The target was the metal-binding domain-containing protein of the mycothiol-dependent maleylpyruvate isomerase family from Actinomycetes. Its site combined helices bearing hydrophobic and polar side chains with several flanking loops.

Target sequence: MNEILPAMKEAAGRTTELVRALGDDRLGLPTPCSEYDVKALLNHMEWSVTLFESVAVGGPFVPPKPEYTGDFPERVERMLAVYERPEAWEGVSEAMGGLPRPVLADMALTDLVAHGWDLSRATGLGYEVDEETAAALLAFAERMAPTGRERGAFGAEVPVPADAPALDRFLGLIGRDPAWKP

Starting minibinder, 66 residues: MTKEELKDFLRQFASMERAAIYVHILSHLGGISPVAYLARISGLSEEEVKEVLRELYGDEWREWFA

The predicted pose of the binder on its target:
Amino acid sequence: MNEILPAMKEAAGRTTELVRALGDDRLGLPTPCSEYDVKALLNHMEWSVTLFESVAVGGPFVPPKPEYTGDFPERVERMLAVYERPEAWEGVSEAMGGLPRPVLADMALTDLVAHGWDLSRATGLGYEVDEETAAALLAFAERMAPTGRERGAFGAEVPVPADAPALDRFLGLIGRDPAWKP
Amino acid sequence: MTKEELKDFLRQFASMERAAIYVHILSHLGGISPVAYLARISGLSEEEVKEVLRELYGDEWREWFA
Repeated sequence: MNEILPAMKEAAGRTTELVRALGDDRLGLPTPCSEYDVKALLNHMEWSVTLFESVAVGGPFVPPKPEYTGDFPERVERMLAVYERPEAWEGVSEAMGGLPRPVLADMALTDLVAHGWDLSRATGLGYEVDEETAAALLAFAERMAPTGRERGAFGAEVPVPADAPALDRFLGLIGRDPAWKP
Repeated sequence: MTKEELKDFLRQFASMERAAIYVHILSHLGGISPVAYLARISGLSEEEVKEVLRELYGDEWREWFA
């Protein structure tokens, strides 16, 4: 049973809803990702879901162009379709030298929600996920914290209160400041 | 790291494409960009990382690491 898939579908829907609400007037705003304005972050998000579509089942990877094309929703749908397949959940990924495939799914979920949040903070548009999804993200980040810090994937932890919402605790644990402002 | 040390790290991979996939997977664990990830592990600025990528891979680097 792939318990992560319902969370991925919920997060994908929330993130896609936000992306569709963006107007062209917001594309130049800065984001919590220091390298990316909103337009560049959207291009990165198109790249990311395309990568996860490929690595989920060991398929070929053809990166999107290095510019925002506006087809994030279609790319997300393809990624989700791949994660409906049992192969996306079984065994290990050669791309990461044996990384279990459920871990890749958790990374895709992390990417969807972290960048949905980045867009929300950059633009002022709302973003939220169900408590179950936020709890799953926090649990994954807690399991991966030693590896994530050792390999430099997580930034330095940003302290949040122990009674803070799970999403804020997740963000702090991966090195994002829940209080970030443009 | 120095810029040359980061180049040596990236040269361990069989191709630009393999290096990019590895870097992207680790960057996605933390929800950051590939350039930000390389800056974090190297101690170089993001601009210096971009210079390394351009010097090593040419203009095609943006297609794989942007």

All structures and binding changes here were computed by a model rather than measured. Every mutation was in the binder.

## Mutant 1

Tyrosine 37 to glutamate came with lysine 50 to arginine. Tyr37 had hydrogen-bonded to the target's Arg151 backbone and rested against Gly152 and Ala153, while Lys50 only grazed target Glu35. Predicted binding was greatly diminished, and the pair was dropped. The binder could not be placed reliably. Losing the aromatic loop contact seemed the likelier cause, though neither mutation was tested alone.

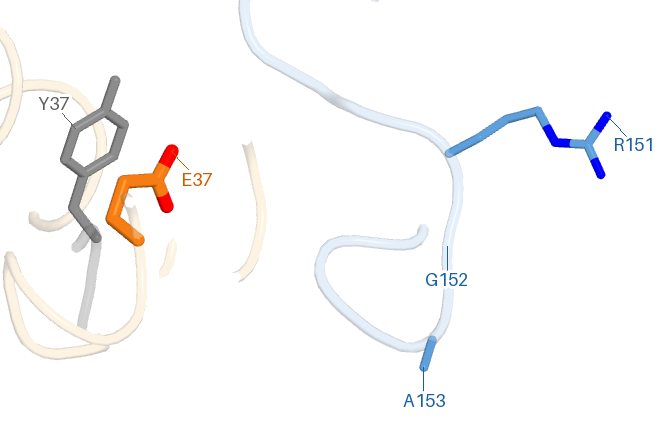
Tyrosine 37 to glutamate, with the old side chain gray, the new one orange, and target Arg151, Gly152 and Ala153 blue. In every panel, a dashed line is a polar contact in that particular model; the discussion ignores those that don't recur across predictions.

## Mutant 2

Isoleucine 21 to valine shortened a side chain lying against target Leu51. Afterward, the binder was predicted to bind about as before, so Ile21 stayed. Valine scarcely reached Leu51, suggesting that this contact contributed little.

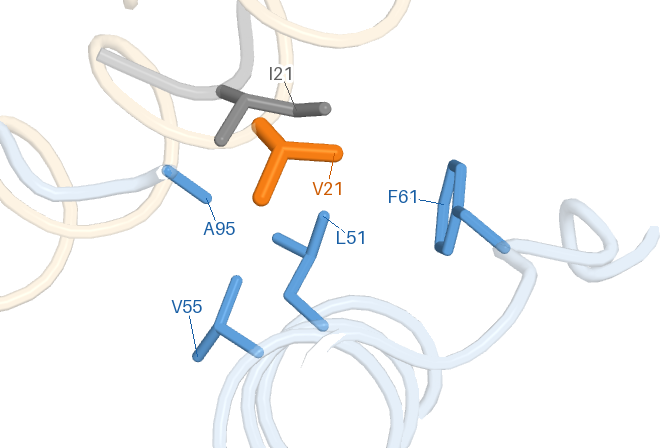
Isoleucine 21 to valine near target Leu51, Val55 and Phe61.

## Mutant 3

Glycine 30 to alanine accompanied alanine 66 to proline. The Gly30 backbone had hydrogen-bonded to target Arg176, and Ala66 had brushed target Tyr36 and His44. Per the model, the pair probably enhanced recognition, and this became the working design.

Ala30 nestled against target Ala153, their backbones hydrogen-bonding, while binder Pro66 met the target's Trp47 and Pro66. The binder's second helix also gained contacts with target Phe61, Met96 and Val55. Better seating may explain the gain, but the credit could not be divided.

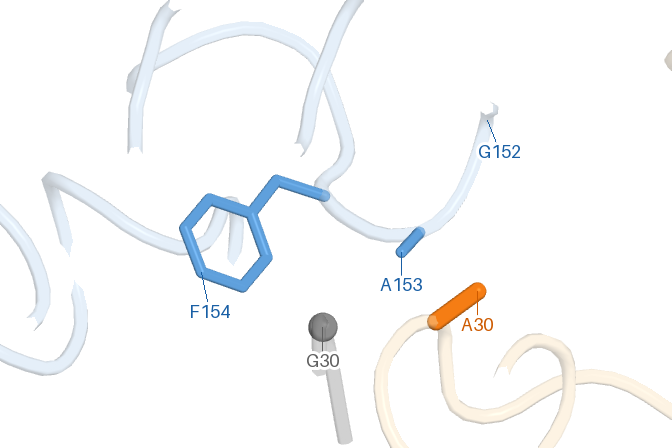
Glycine 30 to alanine beside target Gly152, Ala153 and Phe154.

## Mutant 4

Tryptophan 64 to methionine replaced a ring touching target Phe61 and Pro63. This variant's predicted binding was stronger than the working design's, so it was carried forward. Met64 kept only the Pro63 contact. A flexible side chain perhaps fitted more easily, though the contacts alone did not explain the gain.

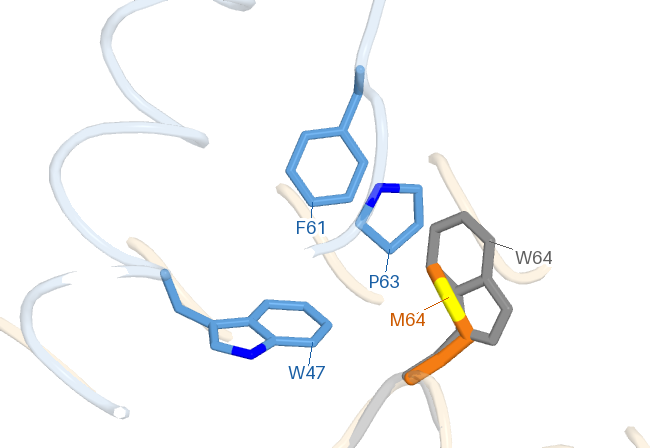
Tryptophan 64 to methionine near target Trp47, Phe61 and Pro63.

## Mutant 5

Glutamate 17 to arginine was paired with isoleucine 21 to valine. Both old residues touched target Phe61, and Ile21 also met Leu51. The model flagged little change in affinity, and neither was kept. Arg17 hydrogen-bonded to the target's Phe61 backbone and reached Pro63, while Val21 retained both partners. The new bond may merely have repaid the cost of displacing water.

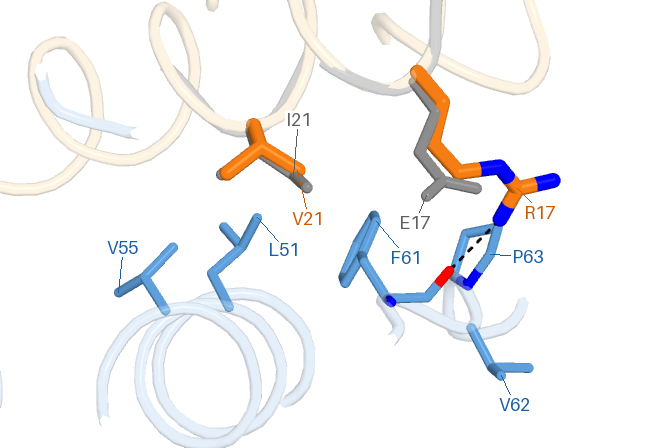
Glutamate 17 to arginine and isoleucine 21 to valine near target Leu51, Phe61 and Pro63.

## Mutant 6

Isoleucine 21 to tyrosine was examined with leucine 29 to lysine. Ile21 had contacted target Leu51 and Phe61. Leu29 had sat among target Met107, Thr110, Asp111 and Ala153, its backbone hydrogen-bonded to Arg176. Computed binding fell sharply, and the pair was discarded. No dependable bound arrangement emerged. Burying lysine's charge or crowding in tyrosine could each have been responsible.

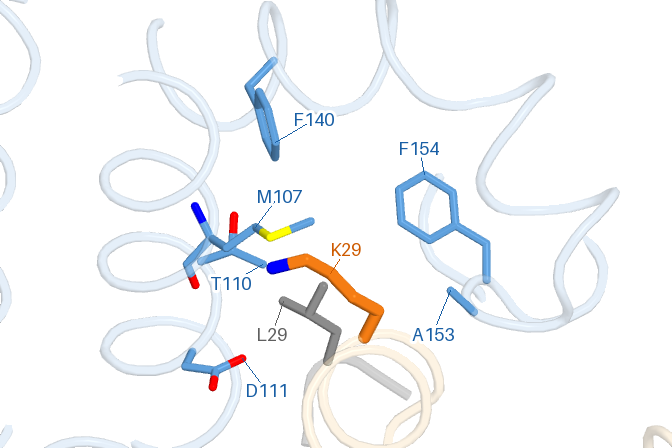
Leucine 29 to lysine among target Met107, Thr110, Asp111 and Ala153.

## Mutant 7

Alanine 30 to tryptophan enlarged the residue lying against target Ala153. After this mutation, the binder was expected to bind far more loosely, so Ala30 stayed. Tryptophan kept the backbone bond and touched target Gly152, Phe154 and Gly155, but binder Arg40 lost its hydrogen bond and packing with Gly152. The large ring probably displaced it.

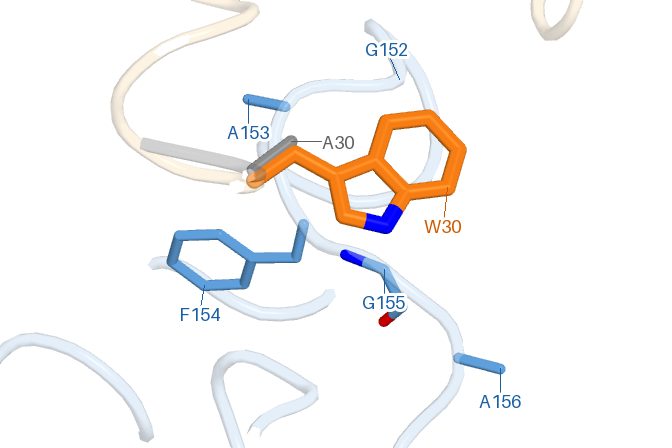
Alanine 30 to tryptophan along target residues Gly152 to Ala156.

## Mutant 8

Isoleucine 25 to tyrosine came with methionine 64 to phenylalanine. Ile25 had occupied a hydrophobic patch of target Leu51, Phe52, Val55 and Met96, while Met64 touched target Pro63. Per the model, recognition was probably severely impaired, and both were dropped.

Tyr25 traded target Leu51 and Val55 for Met107, and Phe64 added target Phe61. Binder Leu29 lost Met107, and binder Arg40 lost target Gly152. Tyrosine may have crowded Leu29, although phenylalanine could also have hurt.

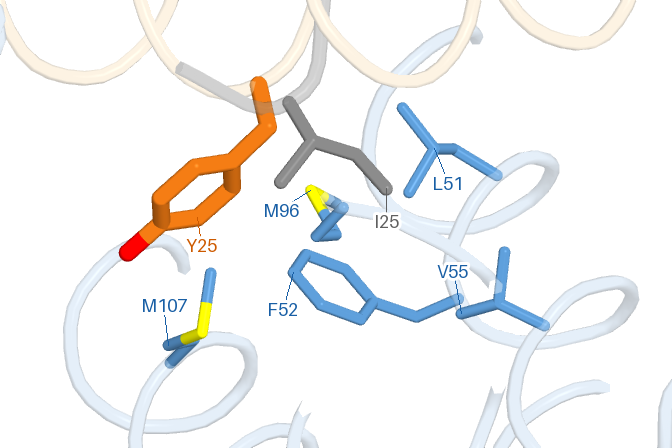
Isoleucine 25 to tyrosine near target Phe52, Met96 and Met107.

## Mutant 9

Leucine 26 to asparagine accompanied methionine 64 to tryptophan. The old residues touched target Ala153 and Pro63, respectively. This variant's modelled binding was much weaker than the working design's, and it was set aside. Asn26 contacted target Arg151 and Ala153, Trp64 regained target Phe61, and binder Arg40 lost its packing against target Gly152. Reversing the earlier methionine gain probably cost something, and asparagine's polarity may have added to it.

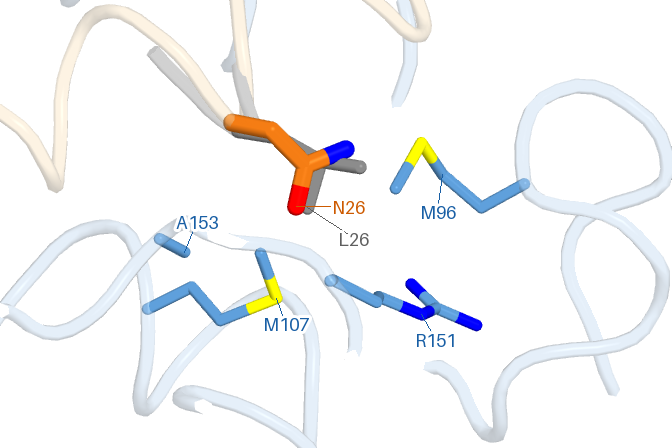
Leucine 26 to asparagine near target Arg151 and Ala153.

## Mutant 10

Leucine 29 to phenylalanine was combined with alanine 36 to threonine. Leu29 had filled the space between target Met107, Thr110, Asp111 and Ala153, whereas Ala36 only skimmed target Glu35. The model flagged a large possible affinity loss, so neither was kept.

Phe29 retained Met107 but otherwise shifted to target Phe140 and Met144. Binder His28 gained a hydrogen bond to Asp111 while losing target Trp47 and His115. With Thr36 still peripheral, the ring's bulk was the likelier culprit.

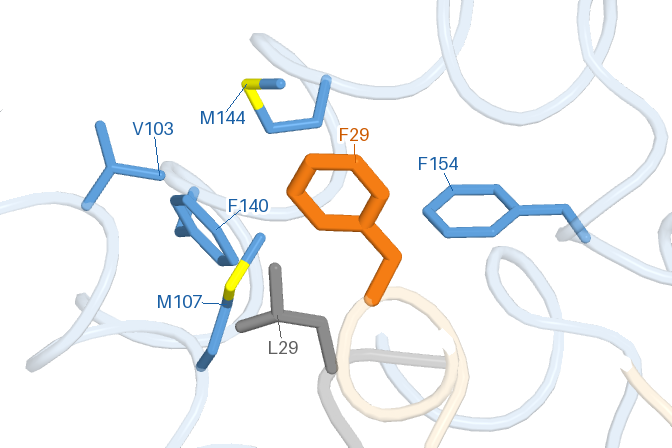
Leucine 29 to phenylalanine near target Met107, Phe140 and Met144, with the old binder overlaid on the new pose.

## Mutant 11

Histidine 24 to tyrosine was examined with proline 66 to glutamate. His24 had touched target Trp47 and Leu51, and binder Pro66 the target's Trp47 and Pro66. Predicted binding was essentially unaffected, and the working design stood. Tyr24 moved to target Phe61 and Pro64, while Glu66 found no steady partner. New contacts from binder Glu17, Arg18 and Ala20 may have offset losses elsewhere.

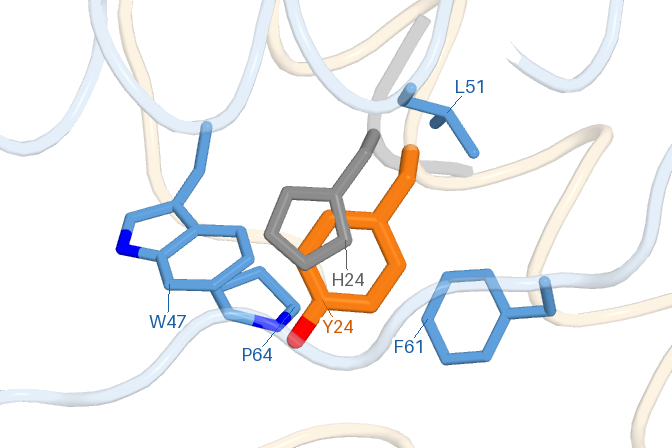
Histidine 24 to tyrosine near target Trp47, Leu51, Phe61 and Pro64.

## Mutant 12

Isoleucine 25 to leucine came with serine 33 to methionine. Ile25 had contacted target Leu51, Phe52, Val55 and Met96, while Ser33 hydrogen-bonded to target Glu35 through both side chain and backbone. Afterward, the binder was predicted to bind much more loosely, and both were dropped.

Leu25 missed Val55, and Met33 lost the side-chain bond while reaching target Tyr36. The binder's tail also released target Pro63 and Trp47. Either altered branching or the missing hydroxyl could have mattered.

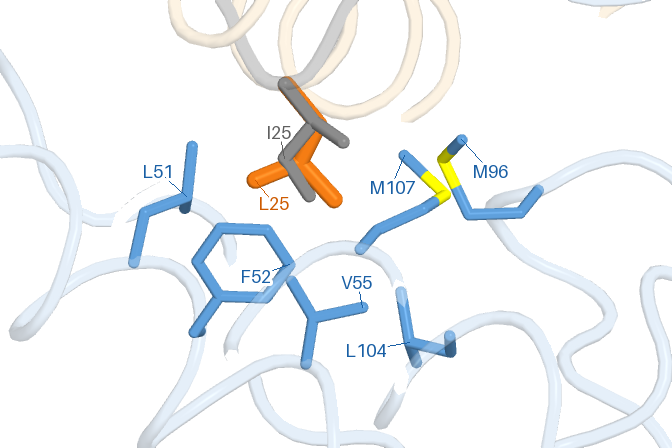
Isoleucine 25 to leucine among target Leu51, Phe52, Val55 and Met96.

## Mutant 13

Histidine 28 to serine accompanied alanine 36 to glutamine. His28 had lain against target His44, Trp47 and Ser48, hydrogen-bonding to His44 and, through its backbone, His115. Ala36 hardly reached target Glu35. Per the model, the pair probably impaired recognition, and it was not kept.

Ser28 hydrogen-bonded to target His44, Ser48, Asp111 and His115. Gln36 leaned on Glu35, which lost its bond to the binder's Ser33 backbone. The added hydrogen bonds apparently could not make up for that and the lost ring packing.

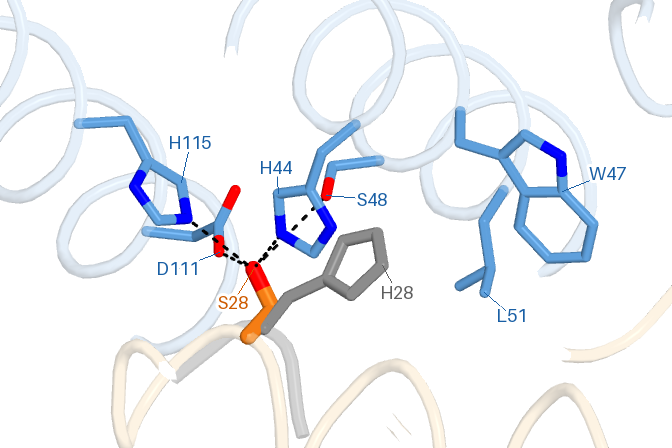
Histidine 28 to serine among target His44, Ser48, Asp111 and His115.

## Mutant 14

Glycine 31 to tyrosine altered a loop residue lightly touching target Cys33, His115 and Arg176. This variant's computed binding was far weaker than the working design's, so Gly31 stayed. Tyrosine made extensive contacts, including hydrogen bonds to target Asp118 and the Cys33 backbone. However, binder His28 and Leu29 lost their backbone bonds to His115 and Arg176, suggesting that the ring wedged them away.

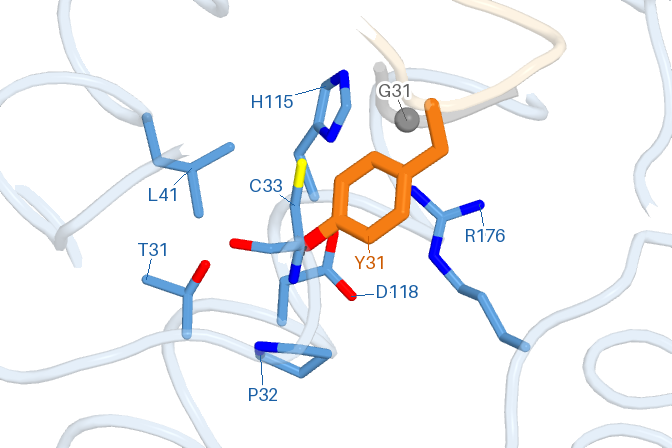
Glycine 31 to tyrosine among target Cys33, His115, Asp118 and Arg176.

## Mutant 15

Alanine 30 to threonine added a branch beside target Ala153. The model flagged a large possible affinity loss, and alanine was retained. Thr30 kept the backbone bond and added target Phe154, but binder Arg40 again lost target Gly152. Even modest extra bulk seemed too much here.

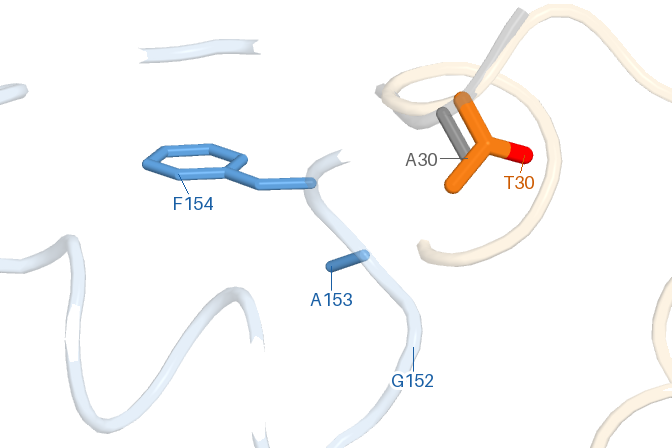
Alanine 30 to threonine beside target Gly152, Ala153 and Phe154.

## What the predictions favored

The best design was mutant 4, carrying glycine 30 to alanine, tryptophan 64 to methionine and alanine 66 to proline. Its interface was confidently modelled, and its predicted binding far exceeded the start's.

Final sequence: MTKEELKDFLRQFASMERAAIYVHILSHLAGISPVAYLARISGLSEEEVKEVLRELYGDEWREMFP

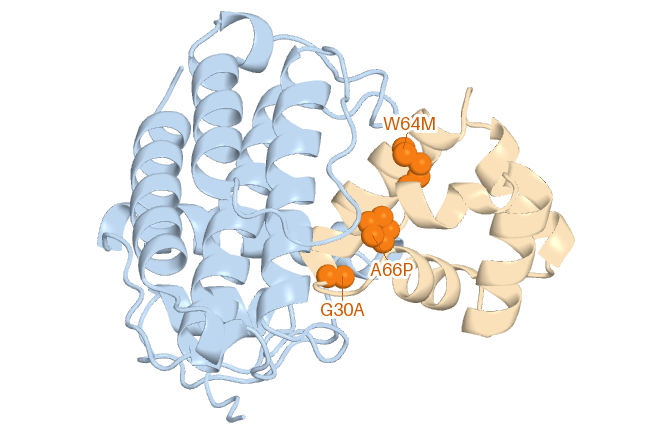
The final complex, with the target pale blue, the binder pale orange and the mutated side chains as orange spheres.

The predictions favored an interface centered on the binder's second helix, with aliphatic Ile25 and Leu29 against the target's helices and the His28 ring beside target His44 and Trp47. Around these, binder Ser33 hydrogen-bonded to target Glu35, while binder Tyr37 and Arg40 held the target's Arg151 and Gly152 backbone. Those side-chain preferences were inferred from paired mutations or, for Arg40, from lost contacts.

Single mutations gave clearer guidance for the binder: a small residue at 30, glycine over tyrosine at 31, and methionine over tryptophan at 64. Position 21 tolerated valine, and 17, 24 and 66 accepted changes in combination. Above all, the predictions argued against bulk at 30 and 31, where new contacts came at the expense of existing hydrogen bonds.